# Mutations in a minibinder against a Roseovarius ACT domain-containing protein

The target was an ACT domain-containing protein from Roseovarius.

Target sequence: MEARFYCCDPLNTVSRVMDTARRMGLGFSTMSFDRTEDSLYVFDIVLSDPPEHLARNFIDRIANFVDLEPGQGA

Starting binder: HPPPKIEVETKVEPYSPEEPNKYELTFDVYADGKKVHFVKIIVSVDKGILEVDRLFVSIEGLPPEAQPAVVEKLYKDFDKRLKELLQ

Structure prediction before any mutation:
């Protein structure tokens, strides 16, 4: 399962995402952040074999981080 | 059950001869001697300011109970290497 977001602080976001995954007992395969502008990053995450309901809950929780936007070109 | 032994190898290398201000930081993580994941960070350093250009994290085979120790080690090594680049 893949998801894409935009964020401004990749190091803080990595920490929060890993902590959330740990609390929910989820594993992920990869996370990547690529800078598109001075303070904006495209954030991609690939979940490792998640139960569907937990994966959706996890994505919803990440989407509520103050400095994240859902993965669209805007 | 003893927790797995976590070791992290770190490297800091120039990213490309064509981009002398960019560096690649690689953190290879081993659990009981087996490489289980890595972190790769590409940074640009300009006039004492560091920006992260790319951050890649792969976590496969790392038990959830080992994640806090790995995170702590990575932040310590990352902070150390960043300070060295900014000197």

All structures were computed, and each outcome came from comparing a model's scores for the predicted interfaces, with nothing measured.

## Variant 1: E51->F and L55->K

With E51->F and L55->K, the binder was predicted to bind far worse than the starting design. On binder strand 4, E51 had formed a salt bridge with target R35, and L55 had packed against target P10, V14 and F33. The model could not place the variant reliably. Losing the bridge and bringing a charge to a nonpolar patch were both plausible causes.

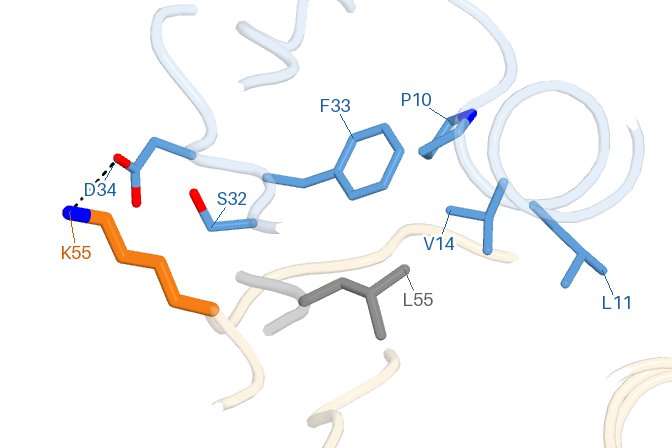
L55->K near target P10, V14 and F33, with the old side chain gray, the new one orange and target residues blue. Each close-up shows one of several predicted models, with close polar atoms joined by dashes; the description keeps to bonds found in a majority of the models.

## Variant 2: V57->T

Predicted affinity decreased with V57->T. Threonine kept valine's backbone hydrogen bond and packing with target M31, although binder L55 lost contact with target P10. The two side chains are similar in shape, so the added hydroxyl may have suited these nonpolar surroundings poorly.

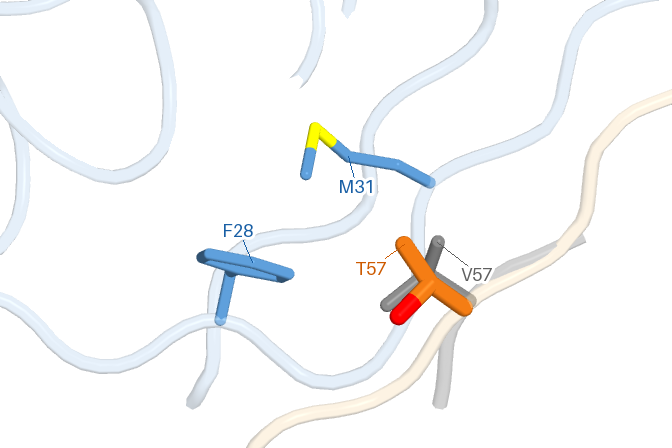
V57->T beside target F28 and M31.

## Variant 3: L55->Y and Q67->E

The pair L55->Y and Q67->E was inferior by the score, and no dependable complex emerged. Tyrosine may have been too bulky for leucine's place against target P10, V14 and F33. Binder Q67 had only grazed target M18 and R22, but its mutation could also have contributed.

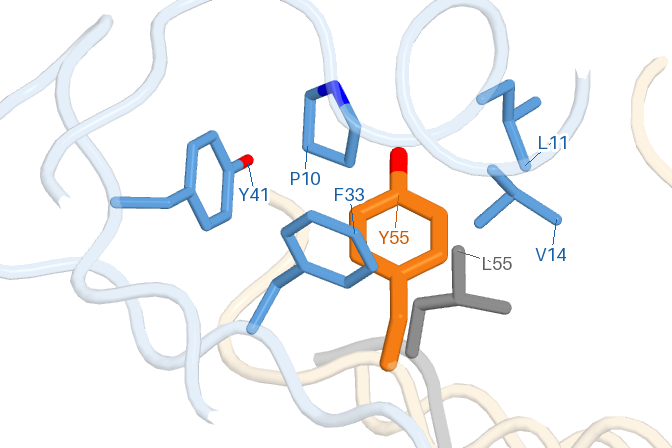
L55->Y among target P10, V14, F33 and Y41.

## Variant 4: R54->K and L55->Q

Combining R54->K with L55->Q made binding far less likely, by the model, and left the binder's placement uncertain. Binder R54 had formed a salt bridge with target D34. Lysine preserved the charge, whereas glutamine brought a polar amide to the hydrophobic patch that L55 had covered.

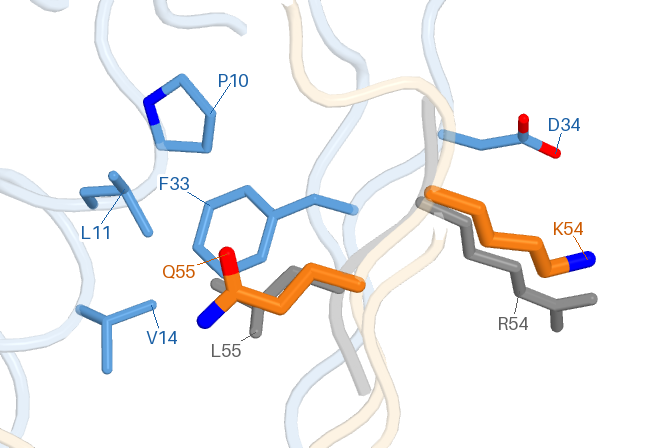
R54->K and L55->Q near target V14, F33 and D34.

## Variant 5: R54->K

Alone, R54->K left predicted affinity about the same, so the starting design remained the running best. Lysine reproduced both the packing and the salt bridge with target D34. This pointed to L55->Q as the damaging mutation in the previous variant.

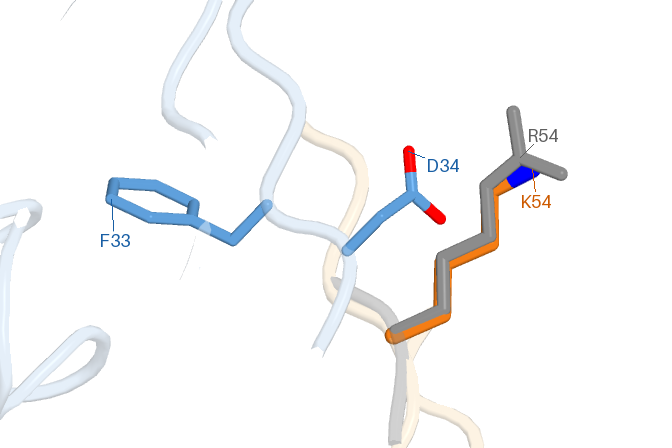
R54->K beside target F33 and D34.

## Variant 6: P68->A and L82->F

The variant carrying P68->A and L82->F was predicted to bind better and became the running best. In binder helix 1, P68 had rested against target R22, which alanine only brushed. L82 had lacked a steady contact, but the larger phenylalanine reached target L11, as did binder Y75. Covering L11 may have outweighed some packing lost by binder L55 and V57, though neither mutation was tested alone.

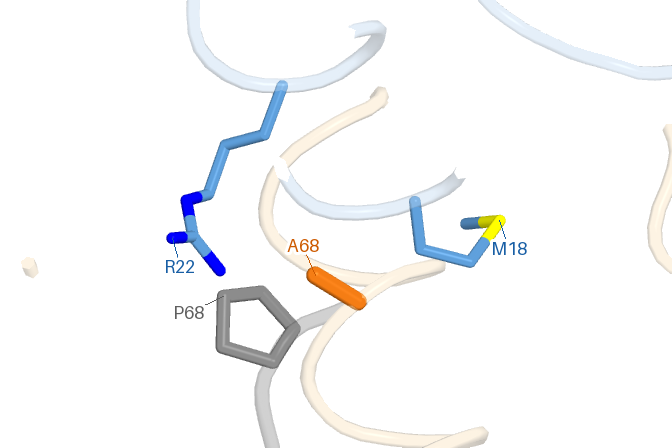
P68->A near target M18 and R22, with the old binder laid onto the new pose.

## Variant 7: I59->N

Predicted affinity increased with I59->N, which was carried forward. Isoleucine, on strand 4, had touched target M18 and F28. Asparagine kept the F28 contact and the backbone pairing with target S29, and added a hydrogen bond to the F28 backbone, a plausible source of the gain. Binder H37 now met target M18, while binder L55 and V57 met target V14.

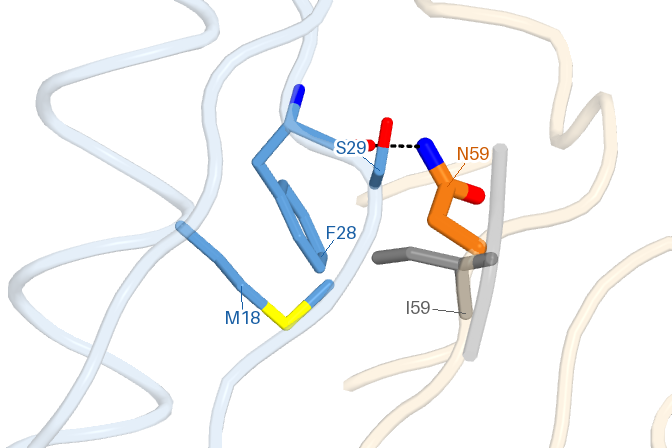
I59->N beside target M18, F28 and S29.

## Variant 8: V52->I

By the score, V52->I made little difference and was not kept. Isoleucine retained valine's contacts with target Y41, reached target L11 and added a backbone hydrogen bond to target R35. Binder Y75 meanwhile traded hydrogen bonds and L11 packing for contacts with target V14 and M18, perhaps offsetting those gains.

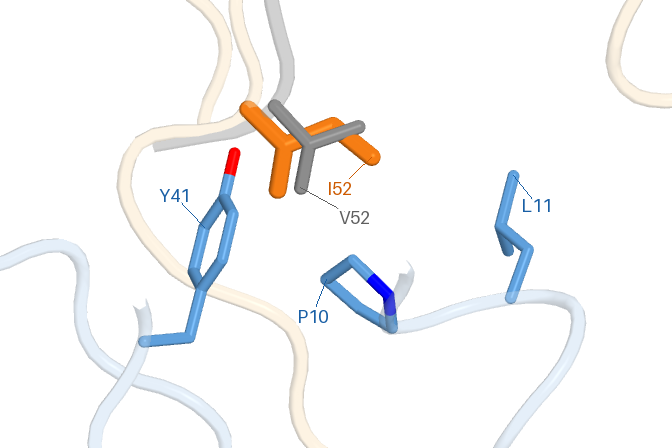
V52->I near target P10, L11 and Y41.

## Variant 9: E51->L and L55->F

Together, E51->L and L55->F were expected to hurt binding greatly, and the model found no convincing arrangement. Leucine could not replace the salt bridge to target R35. Phenylalanine, although hydrophobic, may have fitted poorly against target L11, V14 and F33 because of its rigid ring.

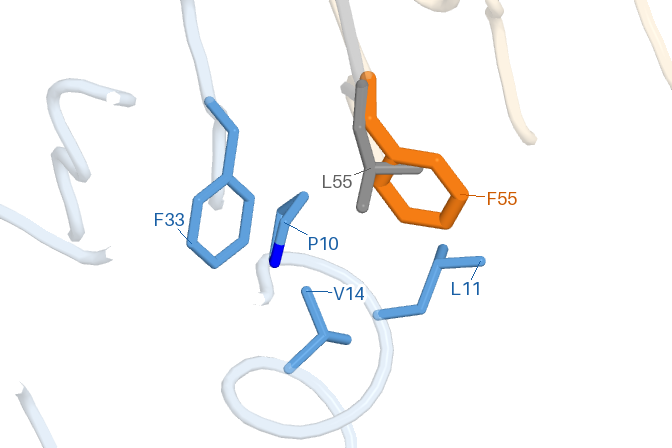
L55->F among target P10, L11, V14 and F33.

## Variant 10: V52->I and F78->I

Pairing V52->I with F78->I was superior by the score, and both entered the running best. I52 made the same contacts as in variant 8, and I78 on the helix packed against target L11 as phenylalanine had. Since V52->I alone had been neutral, the gain appeared to need F78->I, perhaps because the two isoleucines fitted together better around L11.

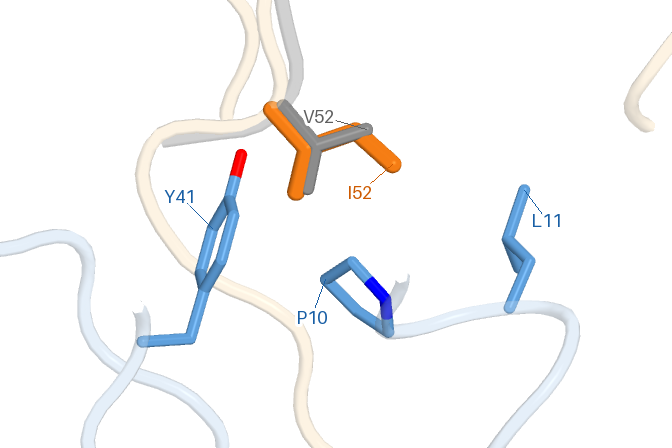
V52->I with target P10, L11 and Y41.

## Variant 11: R54->L and F56->G

Predicted affinity fell sharply with R54->L and F56->G, and no reliable pose remained. The mutations removed the charge that had paired with target D34 and the ring that had lain against target T30. Glycine, being flexible, may also have loosened the binder strand that paired with the target.

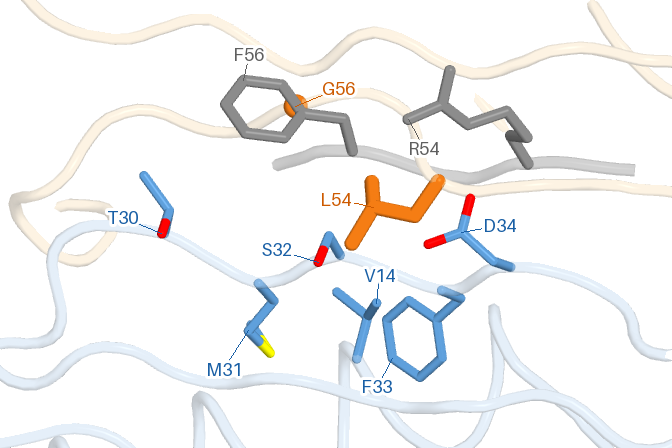
R54->L and F56->G near target T30 and D34, with the variant laid onto the earlier design's pose.

## Variant 12: E51->T

E51->T was predicted to bind about as well as the running best and was not adopted. Threonine still leaned on target R35, although the salt bridge disappeared, as did binder I52's hydrogen bond to R35. The charge at position 51 therefore seemed dispensable.

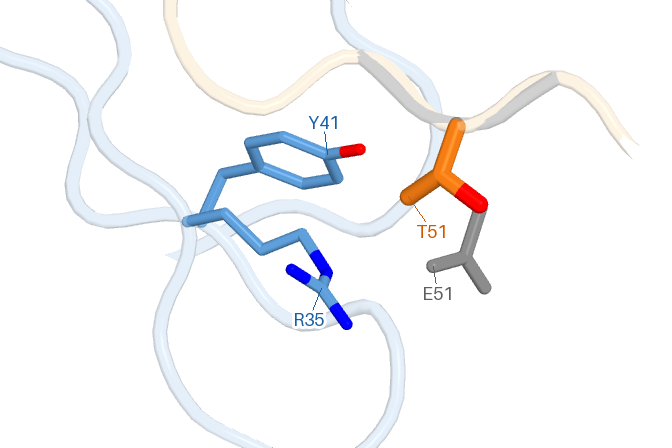
E51->T beside target R35 and Y41.

## Variant 13: V57->I and N59->I

With V57->I and N59->I, the design was less likely to bind, by the model. Both positions kept their backbone pairing, but I57 lost valine's contact with target F28, and I59 lacked asparagine's hydrogen bond to it. This agreed with variant 7, although V57->I may have shared the blame.

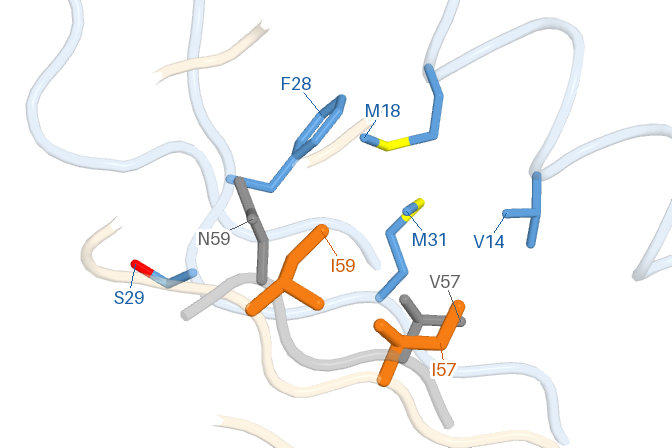
V57->I and N59->I near target V14, F28, S29 and M31.

## Variant 14: H37->L

H37->L was expected to help and joined the running best. On binder strand 3, histidine had contacted target M18, whereas leucine only skimmed target F28. The benefit may have been indirect, since binder L55 regained target V14 and binder N59 settled against target S29.

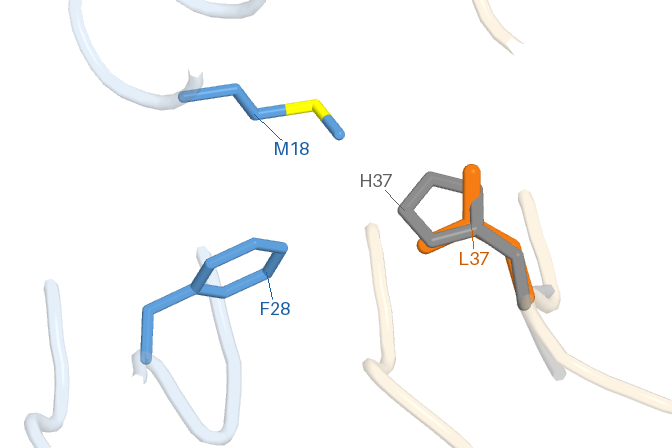
H37->L near target M18 and F28.

## Variant 15: L55->K and F82->L

The combination of L55->K and F82->L was far inferior by the score. Neither new residue held a steady contact, and the binder shifted, its I52 no longer packing against target Y41 nor its I78 against target L11. As in variant 1, lysine was probably a poor match for the nonpolar patch around target V14 and F33.

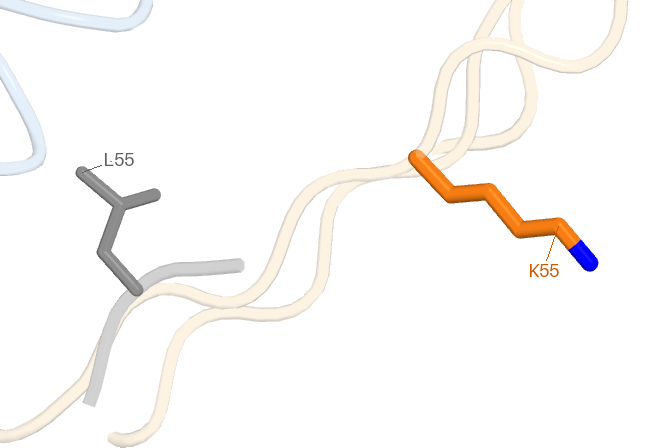
L55->K with the old binder laid onto the new pose and no target residue close enough to draw.

## Variant 16: L55->I

Predicted affinity hardly moved with L55->I, and leucine stayed. Isoleucine lost target V14 but retained target P10, L11 and F33, including the backbone hydrogen bond to F33. The patch apparently accepted another aliphatic side chain of the same size.

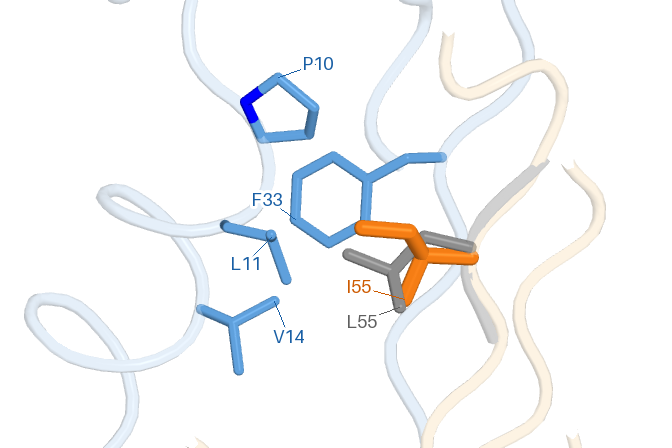
L55->I among target P10, L11, V14 and F33.

## Variant 17: D53->N and L55->I

D53->N with L55->I scored about level with the running best, which stood. Isoleucine behaved as before, and asparagine gave up the salt bridge to target R35 while preserving the backbone pairing. This charge, too, seemed optional.

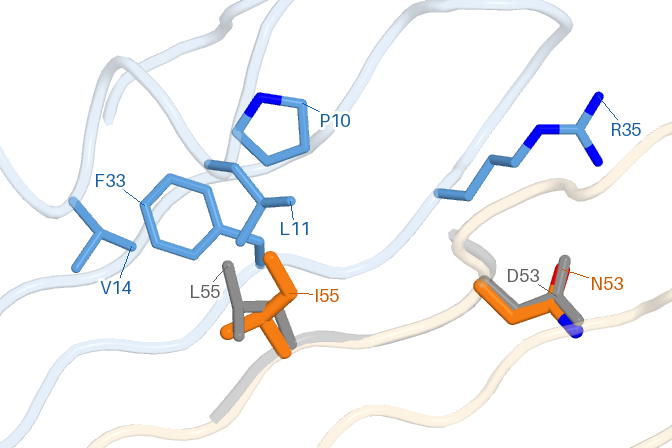
D53->N and L55->I near target P10, F33 and R35.

## Variant 18: S58->K and E60->R

S58->K and E60->R were expected neither to help nor to hurt, and were dropped. Binder position 58 stayed at the fringe of target S29 and T30, and loop position 60 had no lasting contact before or after. The new charges probably faced solvent.

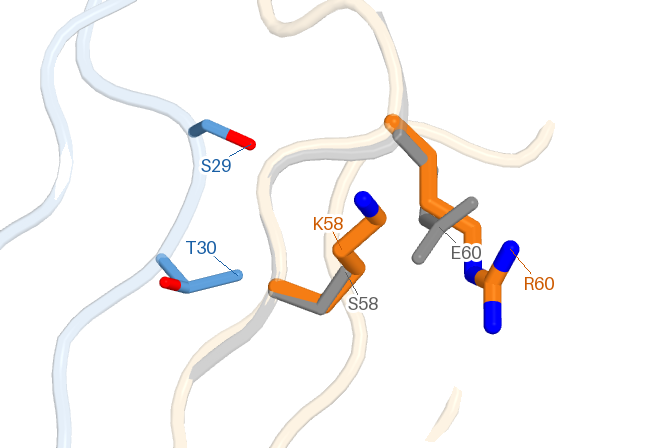
S58->K and E60->R near target S29 and T30.

## Variant 19: L62->M and F82->L

With L62->M and F82->L, binding was about equally likely, by the model, and neither was retained. Methionine in the binder loop made fuller contact with target M18, while L82 nearly lost target L11. These effects may have cancelled, but the result suggested that L55->K had driven the loss in variant 15.

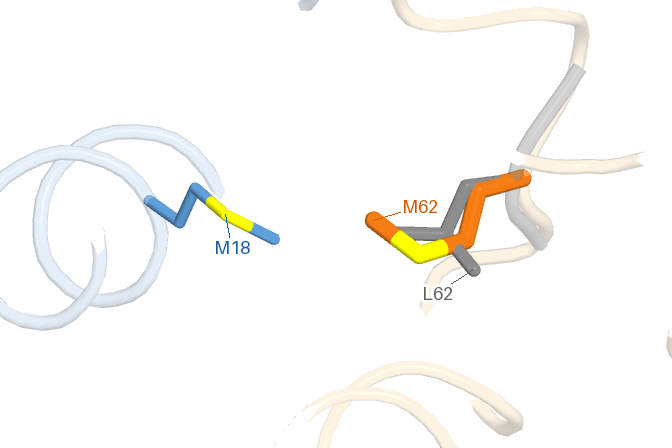
L62->M beside target M18.

## The overall best design

Variant 14 was the overall best, carrying H37->L, V52->I, I59->N, P68->A, F78->I and L82->F. It was predicted to bind far better than the starting design, with a confidently modelled interface.

Final binder: HPPPKIEVETKVEPYSPEEPNKYELTFDVYADGKKVLFVKIIVSVDKGILEIDRLFVSNEGLPPEAQAAVVEKLYKDIDKRFKELLQ

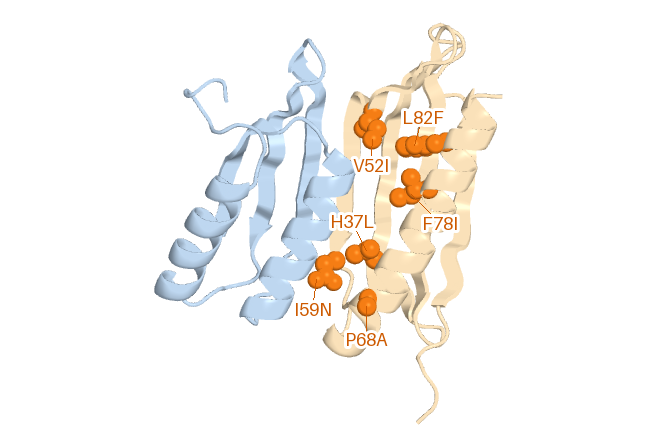
The final complex, with the target pale blue, the binder pale orange and side chains that differ from the start as orange spheres.

## What the predictions favored

The predictions favored a binder strand paired with the target's, joining the backbones of positions 53, 55, 57 and 59 to target R35, F33, M31 and S29. Position 55 did best with leucine or isoleucine against target P10, L11 and F33. Valine was preferred at 57, and at 59 an asparagine that hydrogen-bonded to the target F28 backbone.

Beside this strand, the best design gathered hydrophobic I52, I78 and F82 around target L11. Binder Y75 hydrogen-bonded to target L11 and S15, binder Q67 and V71 covered target M18, and leucine outscored histidine at binder position 37.

Salt bridges seemed more forgiving. Either acid at binder position 51 or 53 could be neutralized, and lysine or arginine at 54 could pair with target D34. The designs to avoid, by the model, had a charged, polar or aromatic residue at 55, had threonine at 57, or lost the charge at 54 together with the ring at 56.